Designing a minibinder against a colicin D immunity protein domain

The site on this target posed a problem of charge. Its helices presented a crowd of aspartates and glutamates, interrupted by aromatic side chains and arginines and flanked by less charged loops. Carboxylates are comfortable in water, so a binder that covers them must replace that water with suitable partners while also fitting the nonpolar surface nearby.

The target was a colicin D immunity protein domain-containing protein from Intrasporangiaceae, possibly a single domain of the full protein. No experimental measurements were used, so all structures and binding effects described here are computational predictions.

Target sequence: MQVYEEMVRDALSELADEDFQRQVWTSLTPSGQSSLEECWERLFDDSGLGAALDGPTEVFGEHPDQCLRELDAALRLVPATASADDVIASDEMGLVRGLAKSTLGHLPD

Starting binder, a 74-residue minibinder: SVEELYKRLRALARPMRYSDLSLEEMRERIRKTEEILRELEEEPESELAEFVRFRSNQFIGALRRNIARKEAAQ

The predicted pose of the binder on its target:
């Protein structure tokens, strides 16, 4: 399974970036849109990362891989029915932003 | 109302990893999202209606991609 590392890094950067989230996730215009759900799909599904993490071989190393698994677990706690504004303001999303920032710092150059 | 259709879409598109869904669950979410799109046709056009239509189609596309991915893995 191929992992698209630039997609992973871009999705992590978006998850860490509260200002981007407030500007883009709340937008009602179709062009240039993103959302928590789109970002999460890019990070684990479209990138191939999720399948690779479930496999037997390390992706980025033991510690970065564990950070990614913890980030996935934190994402599952974000309220499903909340508006974009409520998601961004939530404690759960605050945790996600912190984990995403930390995970970026642990990825190999 | 468009607001109620948007609430229904958000409930279907709740944060989750697509790999956790069965083929049946993904197909059911497509069917329910298509129902939202049909009901949206009866609503007056608005900025929110355009947004809900865009997001619904985007969600269906994501589900179809992940159905294909899961079927290929079998």
């Amino acid at each position: 399974m191929q992992v698209y590392e630039e997609m992973v890094r871009d999705a992590l950067s978006e998850l860490a970036d509260e200002d981007f989230q407030r500007q883009v996730w709340t937008s009602l215009t179709p062009s240039g849109q993103s959302s928590l759900e789109e970002c999460w799909e890019r990070l684990f599904d479209d990138s191939g990362l999720g399948a690779a993490l479930d496999g037997p071989t390390e992706v980025f190393g033991e510690h970065p891989d564990q950070c990614l698994r913890e980030l996935d677990a934190a994402l599952r706690l974000v309220p499903a029915t909340a508006s974009a504004d409520d998601v961004i303001a939530s404690d759960e999303m605050g945790l996600v932003r912190g984990l995403a920032k930390s995970t970026l710092g642990h990825l190999p150059d | 109302s468009v607001e109620e259709l948007y609430k229904r879409l958000r409930a279907l598109a709740r944060p989750m990893r697509y790999s956790d869904l069965s083929l049946e669950e993904m197909r059911e979410r497509i069917r329910k999202t298509e129902e939202i799109l049909r009901e949206l046709e009866e609503e007056p056009e608005s900025e929110l209606a355009e947004f809900v239509r865009f997001r619904s189609n985007q969600f269906i596309g994501a589900l179809r991609r992940n159905i294909a991915r899961k079927e290929a893995a079998q």

The binder met the target mainly through the loop after its first helix and through its third helix. In the loop, P15 rested on target L36, W40 and A80, while R17 and D20 formed salt bridges. Along the third helix, F51 and F54 lay against the target loop around L28, P30 and Q33, and R55, R65 and R69 faced target acids. A script chose the swaps. Each mutant was built on and compared with the parent sequence, meaning the best design up to that point.

R69L in the binder was expected to lower affinity for the target. R69, on the third helix, had lain against target D45 and formed a salt bridge with D46. Leucine has no charge to offer either acid, and the mutant could not be placed on the target with confidence. The lost charge pairing was the likely cause, and the parent sequence was kept.

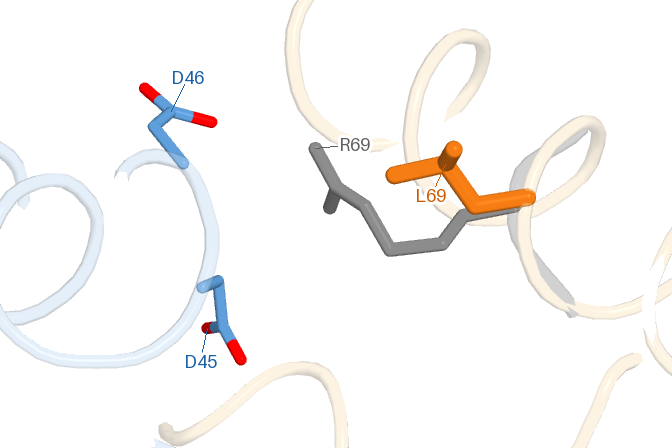
R69L near target D45 and D46, with the mutant laid onto the earlier pose, the old side chain in gray, the new one in orange and target residues in blue. In every panel, a dashed line is a polar contact in that particular model; a bond that most other predictions lack is treated as absent in the text.

Once R17Y was introduced, binding was expected to decrease relative to the parent sequence. From the binder loop, R17 had packed against target F44 and bridged to target D54 and D72, despite the like charge of target R76 nearby. Tyrosine could in principle suit an aromatic neighbor, but it cannot form salt bridges. No reliable binding geometry emerged, and arginine stayed.

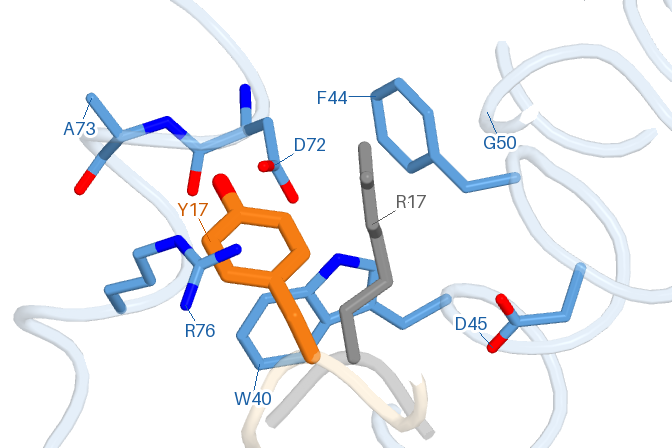
R17Y laid onto the earlier pose, with target W40, F44, D45, D72 and R76 among the residues drawn.

With M16D, the modelled binder held the target less firmly. M16, also in the loop, had only grazed target W40, yet the aspartate mutant had no dependable placement. So small a contact hardly explained the loss. A new negative charge facing an acidic surface may have been the trouble, and the swap was dropped.

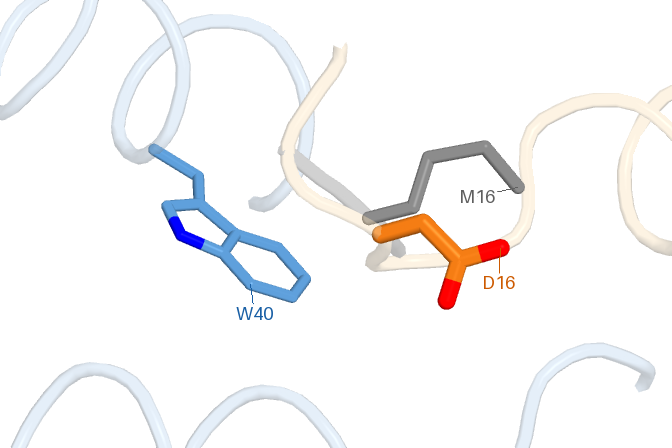
M16D beside target W40.

The double mutant M16G and A62M was predicted to be strongly affinity-enhancing. G16 only brushed target E37 and W40. On the third helix, A62 had scarcely reached target E41, whereas M62 packed against both E38 and E41. A flexible methionine can lie along the methylene groups of glutamates and leave their charged tips free, while glycine allows a loop more backbone conformations. Either could have helped, and neither swap was tested alone. Both were carried into the new parent sequence.

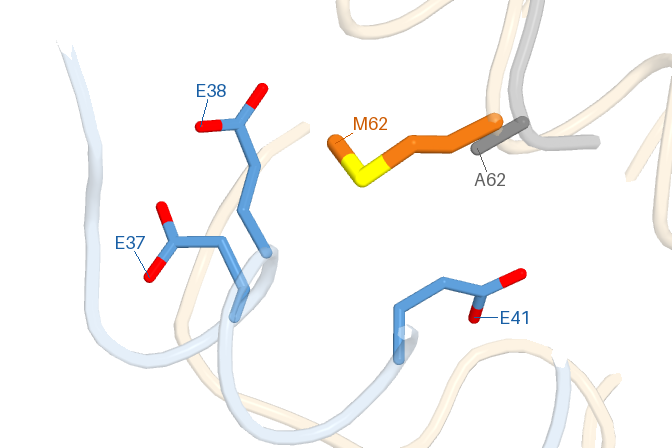
A62M with target E37, E38 and E41.

Set against this parent sequence, R65K fell far short in predicted binding. R65, on the third helix, had formed a salt bridge with target D46. Lysine kept that bridge and added one to E41, so the contacts did not explain the result. Arginine's broad guanidinium group may have offered better hydrogen-bond geometry than lysine's compact amine. It was retained.

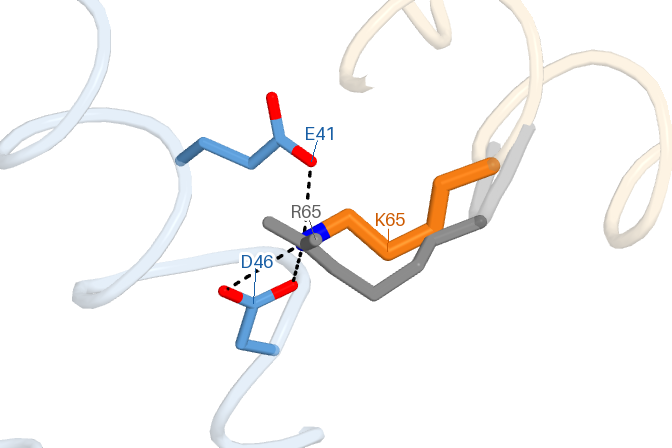
R65K with target E41 and D46.

F51Y and R55Y together were expected to lower affinity sharply. On the binder's third helix, F51 had packed against target L28 and R55 had paired with target E37. The swaps added a hydroxyl at a nonpolar contact and removed a positive charge beside an acid. The resulting complex was too uncertain to interpret, and the blame could not be divided between them. Neither was kept.

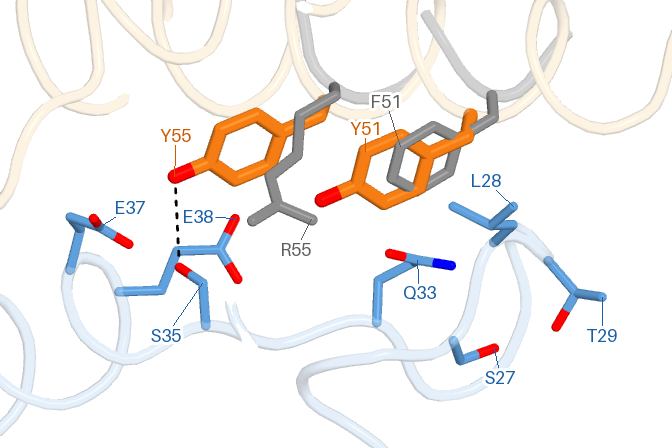
F51Y and R55Y, with target L28, Q33, S35, E37 and E38 among the residues drawn.

With A13K in the binder loop, binding was expected to decrease. Alanine had made only glancing contact with target E37, while lysine packed against it and formed a salt bridge. However, binder R55 lost its own bridge to E37. The lysine seemed to have taken over an acid that already had a partner, which shows why a new contact must be read alongside changes elsewhere. The parent sequence stood.

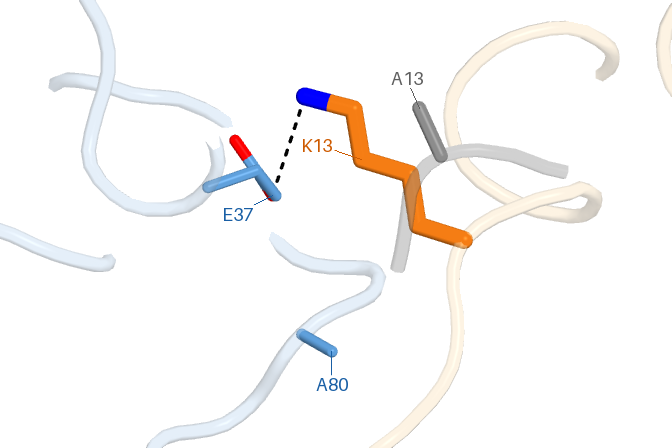
A13K with target E37 and A80, the old binder laid onto the new pose.

With Y18Q, the binder held the target much less firmly in the prediction. The loop residue Y18 had rested against target E37, but glutamine found no lasting contact. Binder Q58 also lost its hydrogen bond to target E38. The broad ring probably supplied packing that a thinner, flexible side chain could not, and may have steadied the neighboring interface. Tyrosine was kept.

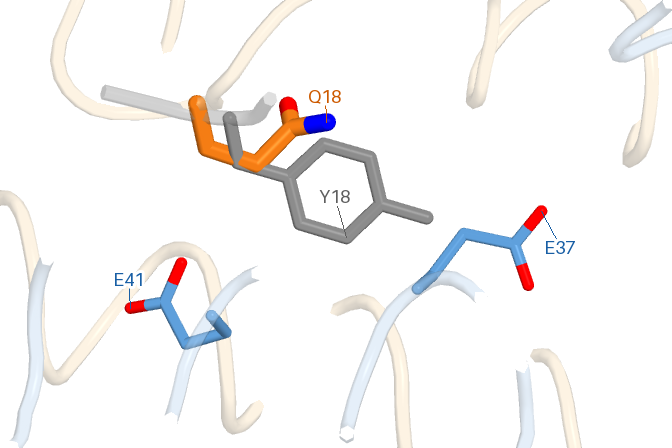
Y18Q with target E37 and E41.

The R17I mutant was predicted to be strongly affinity-reducing. In this parent sequence, binder R17 lay against target W40 and F44 and bridged to D45 and D72, still close to R76. Isoleucine is hydrophobic but short, branched and uncharged, and the model could not settle on an arrangement for it. As with tyrosine, nonpolar surface apparently could not replace a charge that reached the aspartates. The swap was discarded.

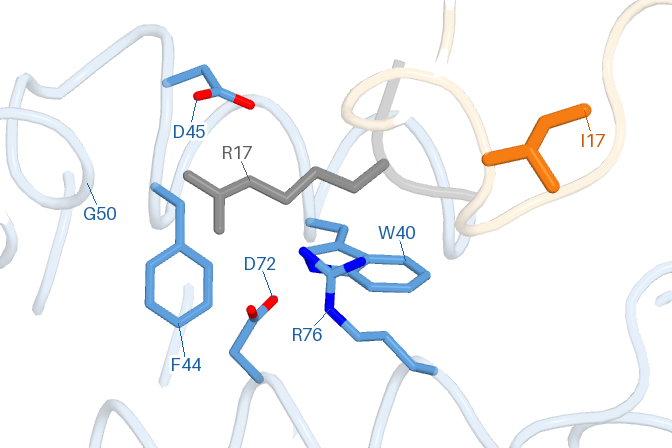
R17I laid onto the earlier pose, with target W40, F44, D45, G50, D72 and R76.

R10L underperformed the parent sequence in computed binding. R10 sat on the binder's first helix and only skimmed target T81, A82 and S83, and leucine made no persistent contact at all. Those faint contacts offered little explanation, though the swap did remove a positive charge from a binder facing an acidic target. It was not carried forward.

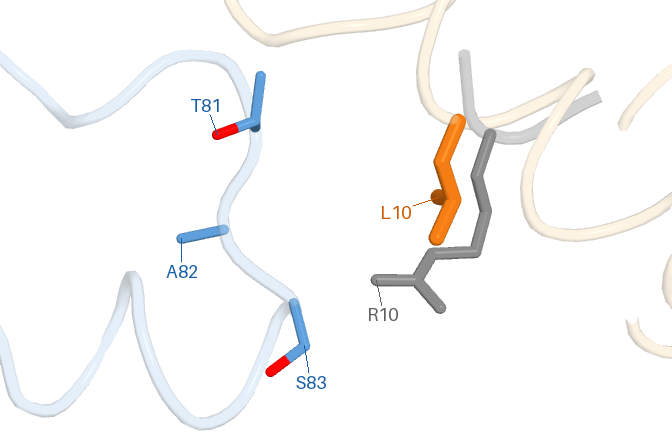
R10L near target T81, A82 and S83.

N66F in the binder was expected to lower affinity considerably. N66, on the third helix, had hydrogen-bonded to target E41. Phenylalanine cannot donate that bond and brings a bulky ring up to a carboxylate. Either change might explain why the mutant had no trustworthy docked position. Asparagine remained.

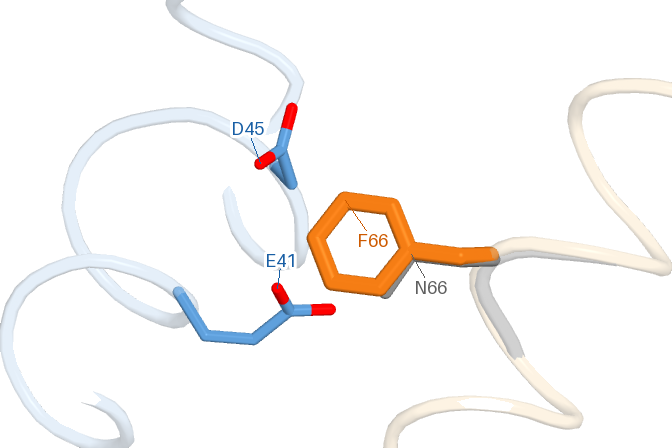
N66F laid onto the earlier pose, with target E41 and D45.

Once R10M was made, binding was expected to fall below that of the parent sequence. Methionine did not maintain the arginine's light touch on target T81, A82 and S83. Elsewhere, binder P15 gained packing against target E37 and binder R65 gained a bridge to E41, so the contacts did not account for the decline. Both neutral replacements at this position had fared worse, consistent with a role for long-range attraction, and R10 was kept.

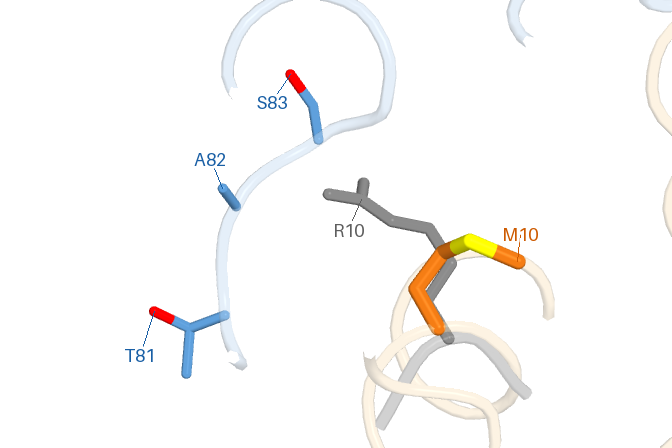
R10M near target T81, A82 and S83.

With Q58R, the modelled binder held the target more firmly. Q58, on the third helix, had packed against target E38 and hydrogen-bonded to it. Arginine formed a salt bridge with E38 and also reached the backbone of target Q33. Binder R55 gained a bridge to E38 as well. The longer, charged side chain probably helped by serving both an acid and a backbone carbonyl. This mutant became the parent sequence.

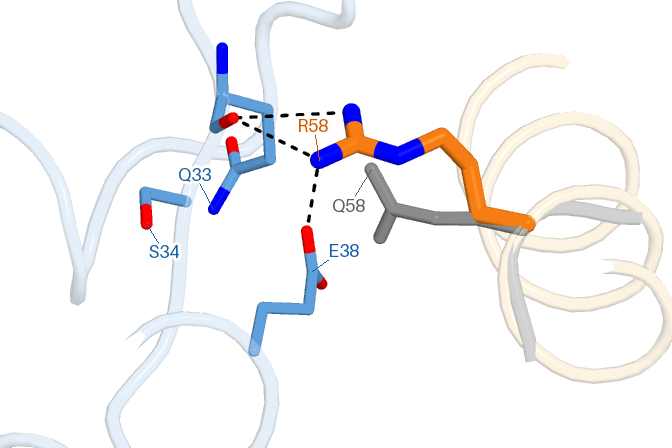
Q58R with target Q33, S34 and E38.

The R17F mutant was classed by the prediction as strongly affinity-reducing. Binder R17 had still been packing against target W40 and F44 and pairing with D45 and D72. Phenylalanine offered a ring for the aromatic residues but nothing for the acids, and its complex could not be modelled with any certainty. This again suggested that the position needed charge as well as packing, and arginine stayed.

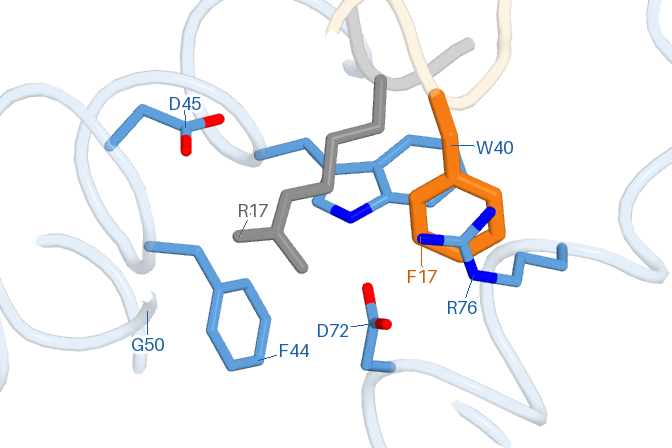
R17F laid onto the earlier pose, with target W40, F44, D45, G50, D72 and R76.

M62Y ranked far below the parent sequence in predicted binding. Tyrosine packed against target E38 and E41 from the third helix, just as methionine had, so the contact partners gave no explanation. A rigid ring may have fitted between the glutamates less well than a flexible chain. Methionine was retained.

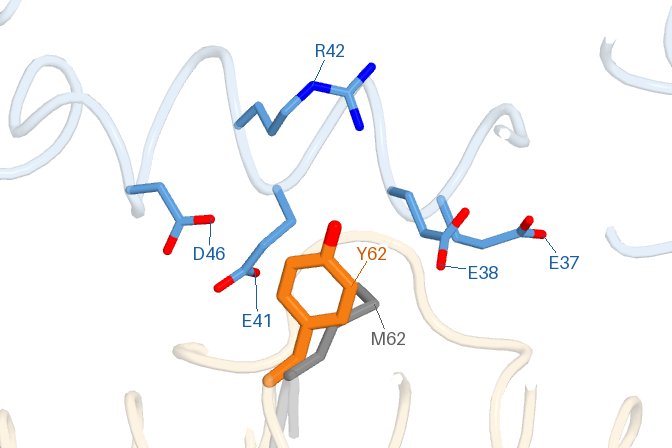
M62Y with target E37, E38, E41, R42 and D46.

F54V in the binder was expected to raise affinity for the target. F54, on the third helix, had covered target P30 and Q33, while valine touched only Q33. Around it, binder E47 and E50 gained packing against P30, and F51 gained a backbone hydrogen bond involving target Q33, although binder R55 lost its bridge to E37. Removing the ring plausibly let the helix settle more closely against the target loop. The swap entered the parent sequence.

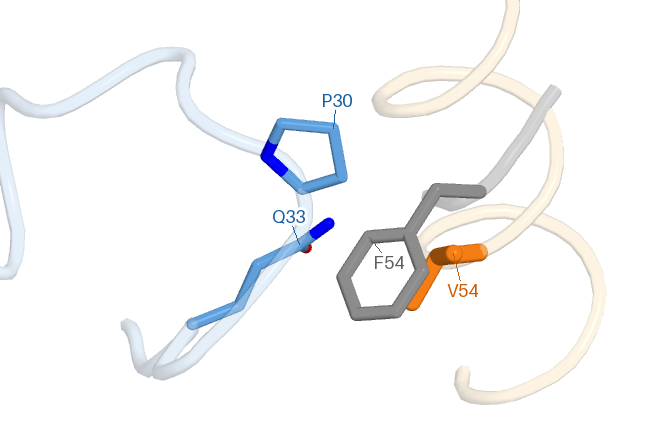
F54V with target P30 and Q33.

Once R17Y was made in this parent sequence, binding was expected to decrease steeply. Binder R17 had kept its packing against target W40 and F44 and its bridges to D45 and D72. With tyrosine, the binding mode was again unresolved. A hydroxyl was apparently no substitute for the charge in this background either, and the swap was rejected.

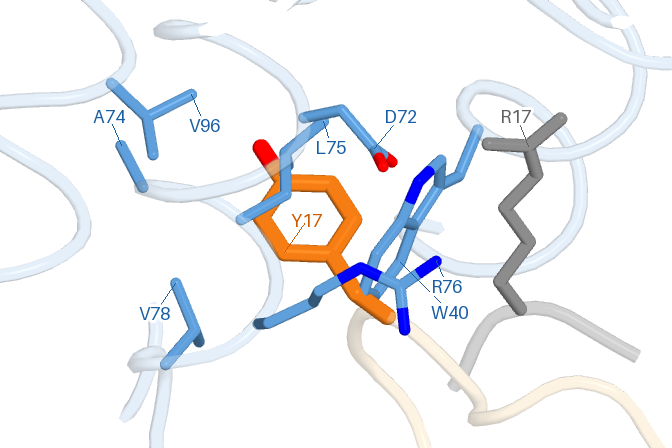
R17Y laid onto the earlier pose, with target W40, D72 and R76 among the residues drawn.

With S19D, the binder was predicted to hold the target far less firmly. S19, in the binder loop, had hydrogen-bonded to target D45. Aspartate replaced a hydrogen-bond donor with a negative charge beside another negative charge, and no credible complex was obtained. Repulsion was the likely reason, and serine was kept.

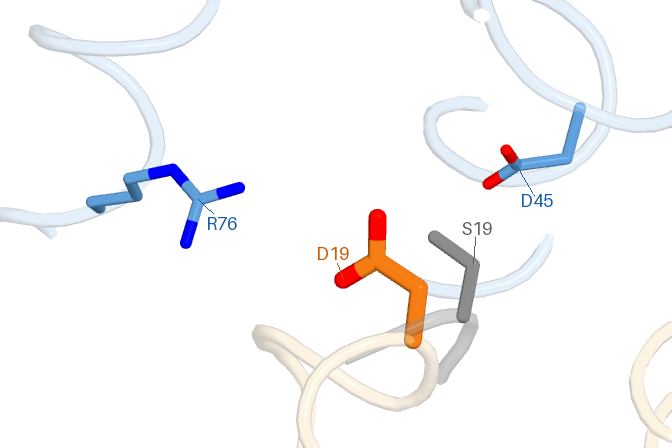
S19D with target D45 and R76.

The best design overall carried M16G, A62M, Q58R and F54V. Its predicted binding was far better than that of the starting binder, and its interface was modelled with confidence.

Final binder sequence: SVEELYKRLRALARPGRYSDLSLEEMRERIRKTEEILRELEEEPESELAEFVRVRSNRFIGMLRRNIARKEAAQ

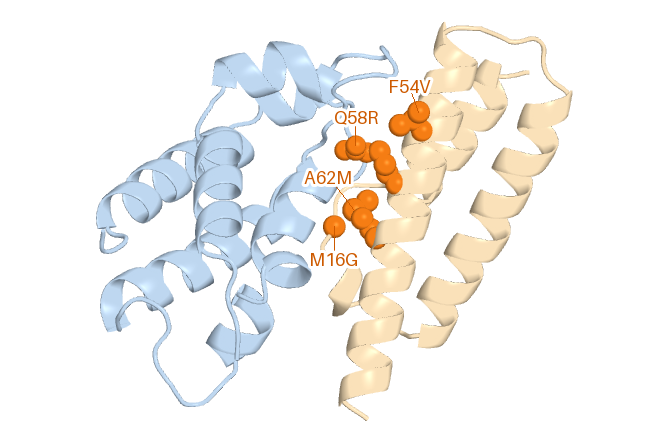
The whole final complex, with the target in pale blue, the binder in pale orange and the side chains that differ from the start as orange spheres.

The predictions favored a binder that met this target's acids with arginines and hydrogen-bond donors. Binder R17 combined packing on target W40 and F44 with bridges to D45 and D72, and every replacement tried fared worse. On the third helix, R55 and R58 paired with target E38, R65 with D46, and R69 with E41 and D46. Small polar side chains filled in, with binder S19 bonding to target D45 and N66 to E41. Binder D20, whose partner was target R76, was never varied.

For packing, the predictions favored binder Y18 against target E37, a flexible methionine at 62 over E38 and E41 (gained together with G16), and a small valine at 54, with F51 lying on target L28, P30 and Q33. They disfavored acids at binder positions 16 and 19, aromatic rings at 17, 54, 62 and 66, neutral replacements for the arginines tested, even the peripheral R10, and lysine either in place of R65 or at 13, where it appeared to compete for an acid that was already paired.